The target was a TetR-type helix-turn-helix protein from Lactobacillaceae: MADDTRQQIVQTFLRLTETRSVAKISVVQLMNEVGLERETYYYYFDDKYALIEATLHTLLFSSYSAILGTDGLDAANNAVLESIVQHQNFYKDLLSNQNEYMFKRIYCGVSLMAMEKYLATERGSISDDIKFAAKFYVYAVNNIVYEWVQQGLRGDIDTLVARFHQCLPAVLAPYFINLKSTMSNH

The starting design was a 63-residue minibinder: MRRRAGQLNMEEFYEYFEYALDLAAAGDTARLRELLAEAKSSRSFRKSPFGEEVIERIERALA

The site was mostly helical. The binder's first helix lay along the target's Arg105 to Lys117, its fourth met the target's His57, Ile106 and Met113, and its Arg4 and Lys47 reached the region around the target's Asp46 and Tyr49. All structures were computed, and the effect of each replacement was judged from those predictions, with nothing measured.

We begin with Glu18Ser, in the binder's first helix, where the result was a gain in predicted binding over the starting design. Glu18 had pressed against the target's Glu116, bringing negative charges together. Serine instead hydrogen-bonded to Glu116 and the target's Lys131, so it probably helped by trading repulsion for a polar fit. This mutant became the current lead.

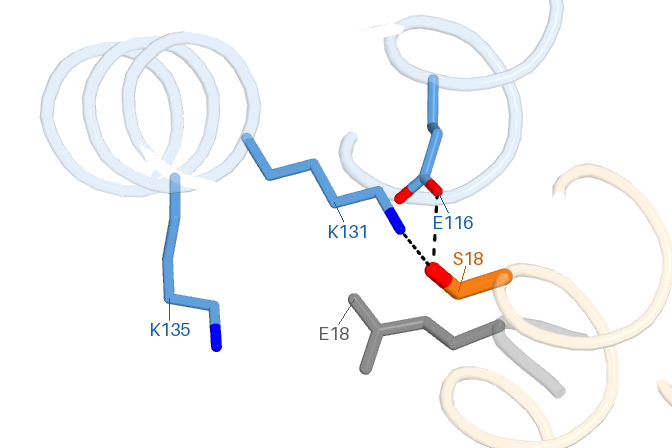
Glu18Ser beside the target's Glu116, Lys131 and Lys135, with the old side chain gray, the new one orange and target residues blue. Here and below, any dashes link polar atoms that lie close in one sampled model; the text goes by what most predictions agree on, which may be fewer bonds.

When Pro49Leu was introduced into the fourth helix, predicted binding weakened. Proline had rested on the target's Glu53 and His57, while leucine kept His57 and reached the target's Arg6 and Ala54. Proline often suits the start of a helix, and its rigidity may have mattered more than the extra reach.

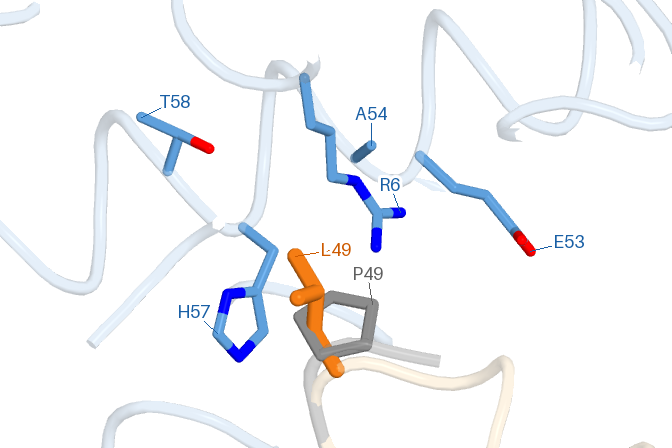
Pro49Leu with the target's Arg6, Glu53, Ala54 and His57.

After Arg57Trp, further along that helix, the binder was expected to hold on about as tightly as the current lead. Arginine had no consistent partner, whereas tryptophan lay against the target's Lys117. However, the binder's Glu53 stopped packing against the target's His57, perhaps cancelling any benefit. Arginine stayed.

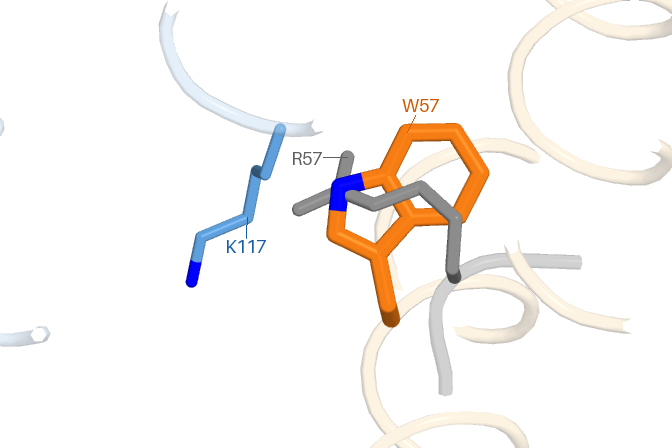
Arg57Trp with the target's Lys117.

For Met10Ala, in the first helix, the prediction was a gain over the current lead. Methionine had leaned on the target's Arg105 and Gly109, and alanine touched Ile106 instead. Meanwhile, the binder's Tyr14 picked up the target's Met113, and its Arg4 formed a salt bridge with the target's Asp46. A smaller side chain may have let the helix settle better. Ala10 was carried forward with Ser18.

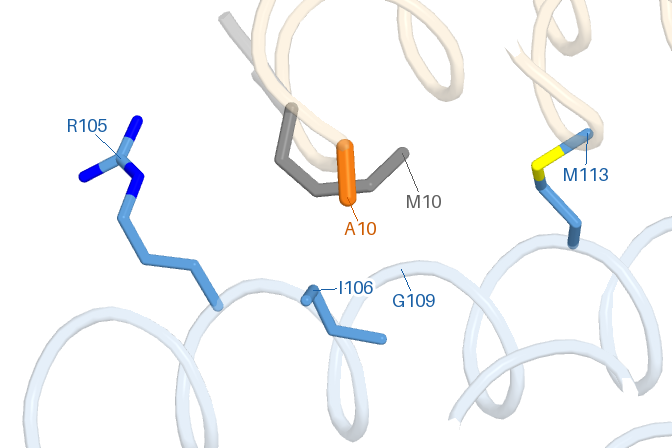
Met10Ala with the target's Arg105, Ile106, Gly109 and Met113.

With Ala25Lys introduced at the far end of that helix, modelled binding weakened. Both side chains touched the target's Ser125, so lysine found no new partner. Contacts rearranged elsewhere, with the binder's Phe50 leaving the target's Ile106 and Gly109. That loss may have been the cost, though the local contacts did not explain it.

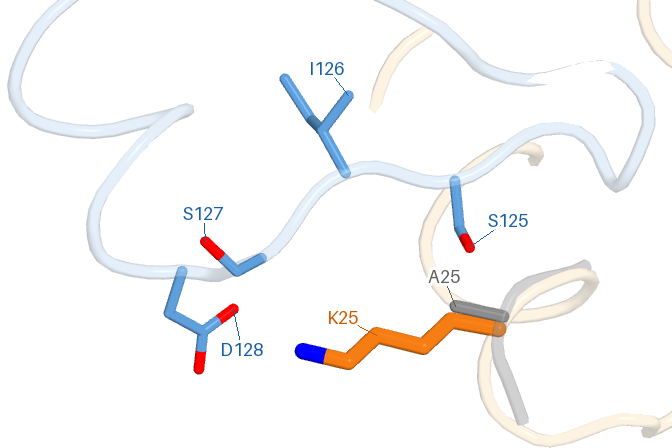
Ala25Lys near the target's Ser125 to Asp128, with the old binder overlaid on the new pose.

After Gln7Arg, in the binder's opening loop, the predicted hold was looser than that of the current lead. Glutamine had hydrogen-bonded to the target's Asp46. Arginine paired with the target's Asp47 and lay against Tyr49, but the binder's Arg4 lost its salt bridge to Asp46. The neighbouring arginines may have competed for the same acidic patch.

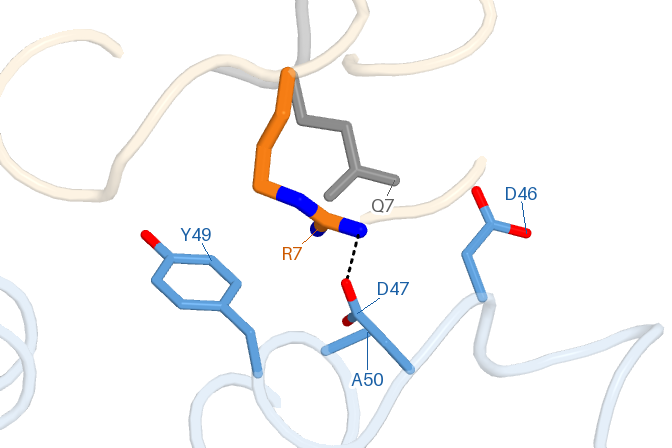
Gln7Arg with the target's Asp46, Asp47 and Tyr49.

Next came Pro49Tyr, and the computed result was a loss relative to the current lead. Like proline, tyrosine touched the target's His57, but it also reached the target's Ala2, Arg6 and Ala54 and hydrogen-bonded to its Arg6 and Gln7. Next door, the binder's Phe50 lost the target's Ile106. As with leucine, a wider reach apparently could not make up for losing the compact proline.

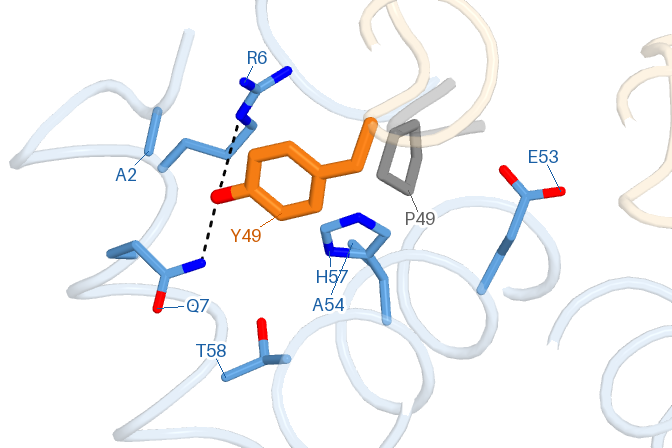
Pro49Tyr with the target's Ala2, Arg6, Gln7, Ala54 and His57.

When Phe50Leu was introduced into the fourth helix, predicted binding improved. Phenylalanine had stretched from the target's Glu53 and His57 across Ile106, Gly109, Val110 and Met113. Leucine concentrated on the target's Arg105, Ile106, Gly109 and Met113. The binder's Leu8 backbone now hydrogen-bonded to Arg105, and its Ala10 moved onto Arg105 and Cys108, although its Arg4 and Glu11 lost salt bridges. The smaller hydrophobic group plausibly let the binder seat better on this helix. Leu50 joined Ala10 and Ser18 in the current lead.

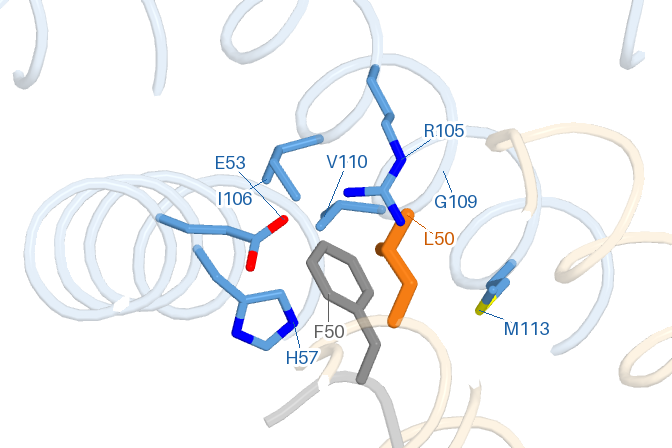
Phe50Leu with the target's His57, Arg105, Ile106, Gly109, Val110 and Met113.

After Gln7Arg was tried again on this background, the binder was predicted to hold on about as tightly as the current lead. Glutamine now rested against the target's Arg105, and arginine placed a like charge near it, with no evident penalty. The same replacement had met different neighbours this time, but helped in neither setting, and glutamine stayed.

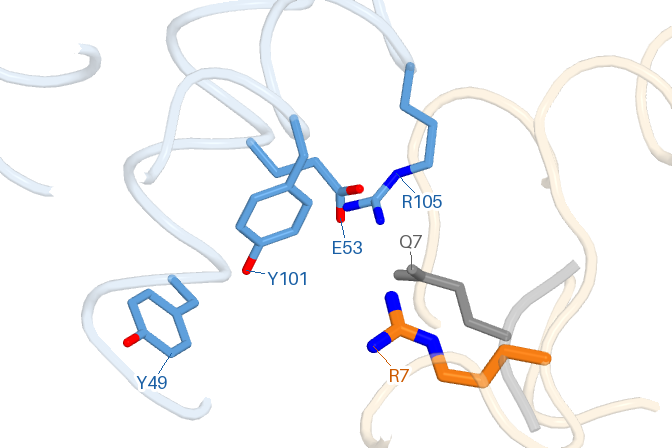
Gln7Arg with the target's Tyr49, Glu53, Tyr101 and Arg105.

For Lys47Asn, in the third helix, the prediction was parity with the current lead. Lysine had formed a salt bridge with the target's Asp46, which asparagine only grazed. The bridge seemed to contribute little, as is common for exposed charge pairs. The replacement was not kept.

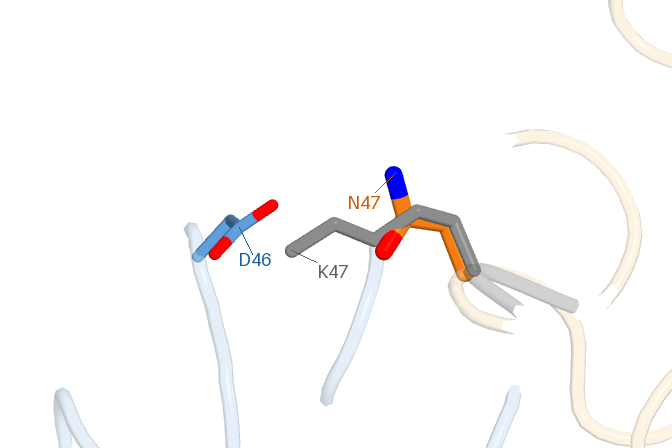
Lys47Asn with the target's Asp46.

With Asp22Glu introduced into the first helix, modelled binding stayed about the same. Both acids paired with the target's Lys131. The longer glutamate avoided aspartate's close approach to the target's Glu116, but the binder's Ala25 came away from the target's Ser125. These changes may have balanced, and aspartate remained.

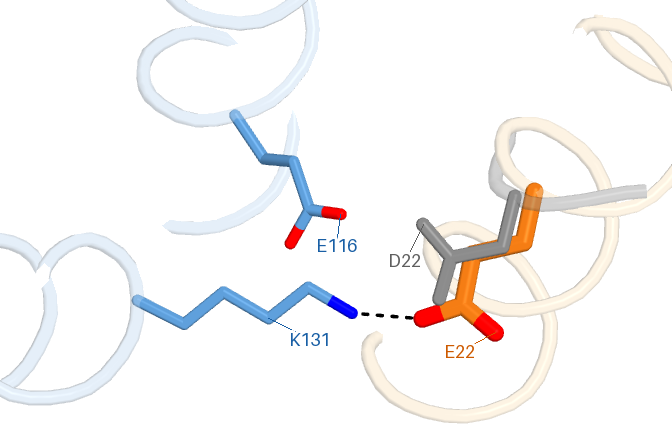
Asp22Glu with the target's Glu116 and Lys131.

After Leu50Tyr, the binder was expected to hold on far more loosely than the current lead. Tyrosine kept the target's Met113 but gave up Arg105, Ile106 and Gly109, turning toward Val110 and hydrogen-bonding to the backbone at the target's Glu53 and His57. The binder shifted, and its Leu8 and Ala10 lost their grip on Arg105. Together with the phenylalanine result, this suggested that an aromatic ring fitted less well than leucine, with the hydroxyl perhaps pulling it further out of place.

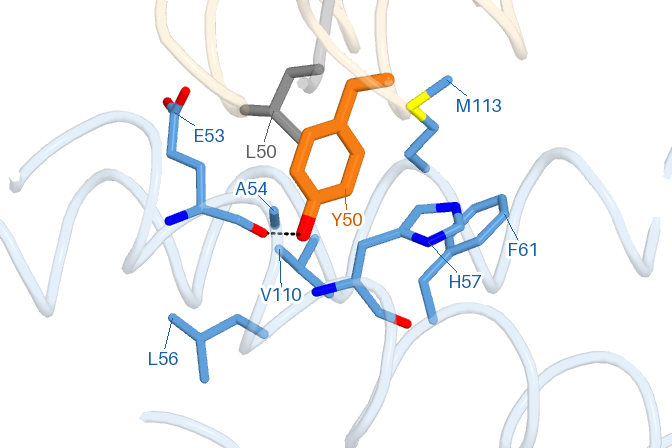
Leu50Tyr with the target's Glu53, His57, Val110 and Met113.

The Leu8Tyr mutant, altered in the opening loop, gave predicted binding on a par with the current lead. Both residues hydrogen-bonded to the target's Arg105 through their backbone, which would explain why the side chain made little difference. Leucine was retained.

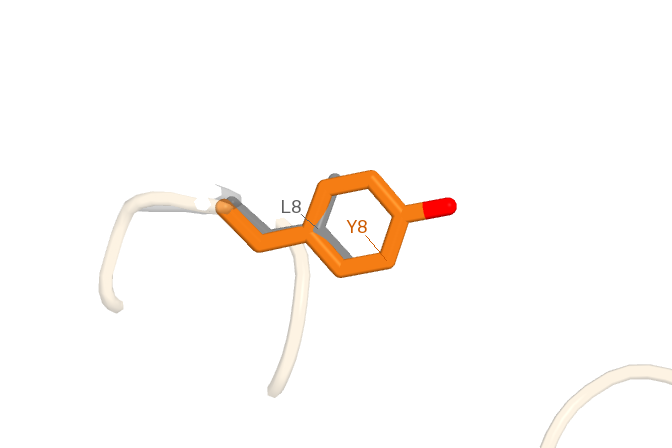
Leu8Tyr, with no target residue near enough to be drawn.

When Tyr14Lys was introduced into the first helix, predicted binding weakened sharply. Tyrosine had packed against the target's Leu112 and Glu116 while hydrogen-bonding to the latter. With lysine, the complex could not be placed reliably, so its contacts were unknown. A positive charge might seem suited to Glu116, but it probably could not stand in for a broad ring with a hydroxyl at its tip.

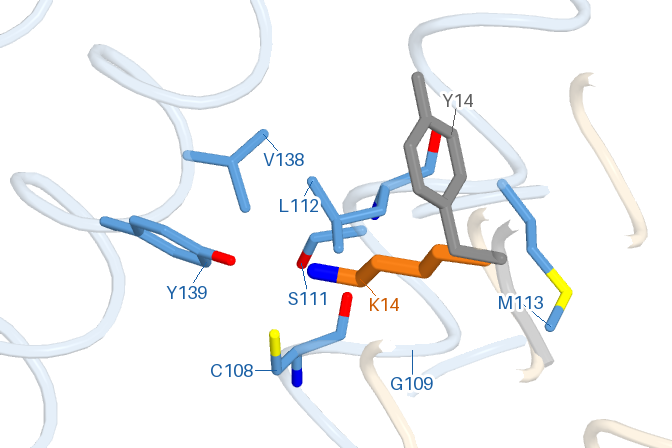
Tyr14Lys overlaid on the earlier design's pose, near the target's Cys108, Gly109, Leu112, Met113 and Tyr139.

After Ser18Glu, which restored the original residue, the modelled hold was far looser than that of the current lead. Serine's hydrogen bonds to the target's Glu116 and Lys131 gave way to a like-charge encounter with Glu116. The binder shifted, breaking the hydrogen bonds from its Leu8 to the target's Arg105 and from its Glu11 to the target's Tyr139. This supported the earlier reading that glutamate was repelled here.

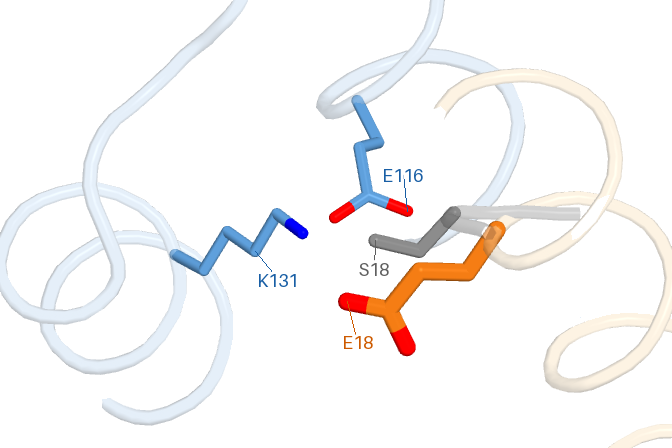
Ser18Glu with the target's Glu116 and Lys131.

For Arg4Ile, in the opening loop, the result was a loss in predicted binding relative to the current lead. Arginine had formed a salt bridge with the target's Asp47 and lain against Tyr49, whereas isoleucine made no lasting contact. It presumably lacked both the charge and the length to tether the loop there.

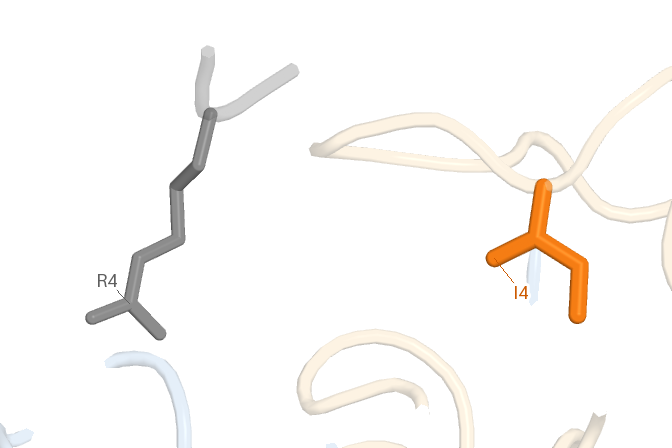
Arg4Ile, with the old binder overlaid on the new pose and no target residue near enough to be drawn.

The best design overall therefore carried Met10Ala, Glu18Ser and Phe50Leu. It was predicted to bind far better than the starting design, with a confidently modelled interface: MRRRAGQLNAEEFYEYFSYALDLAAAGDTARLRELLAEAKSSRSFRKSPLGEEVIERIERALA

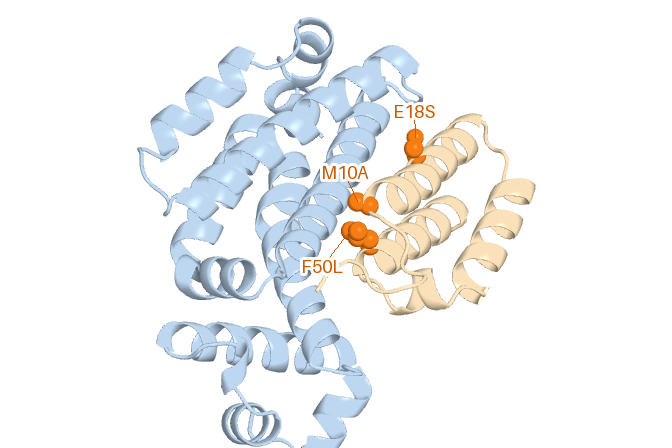
The whole final complex, with the target pale blue, the binder pale orange and the side chains that differ from the start as orange spheres.

So what did this target want? The predictions favored a close fit along its helix from Arg105 to Lys117. On the binder, that meant a small alanine at position 10, leucine rather than an aromatic ring at 50, and tyrosine at 14 against the target's Leu112 and Glu116. Position 18 did best with a small, neutral hydrogen-bonding side chain between the target's Glu116 and Lys131. Around this core, they favored proline at binder position 49, alanine at 25 and arginine at 4, facing the target's Asp47 and Tyr49.

Binder positions 8, 22, 47 and 57 tolerated the replacements tried, while arginine at 7 was neutral at best. The predictions argued most strongly against glutamate at 18, lysine at 14 and tyrosine at 50, and also against bulkier side chains at 49, even when those touched more of the target.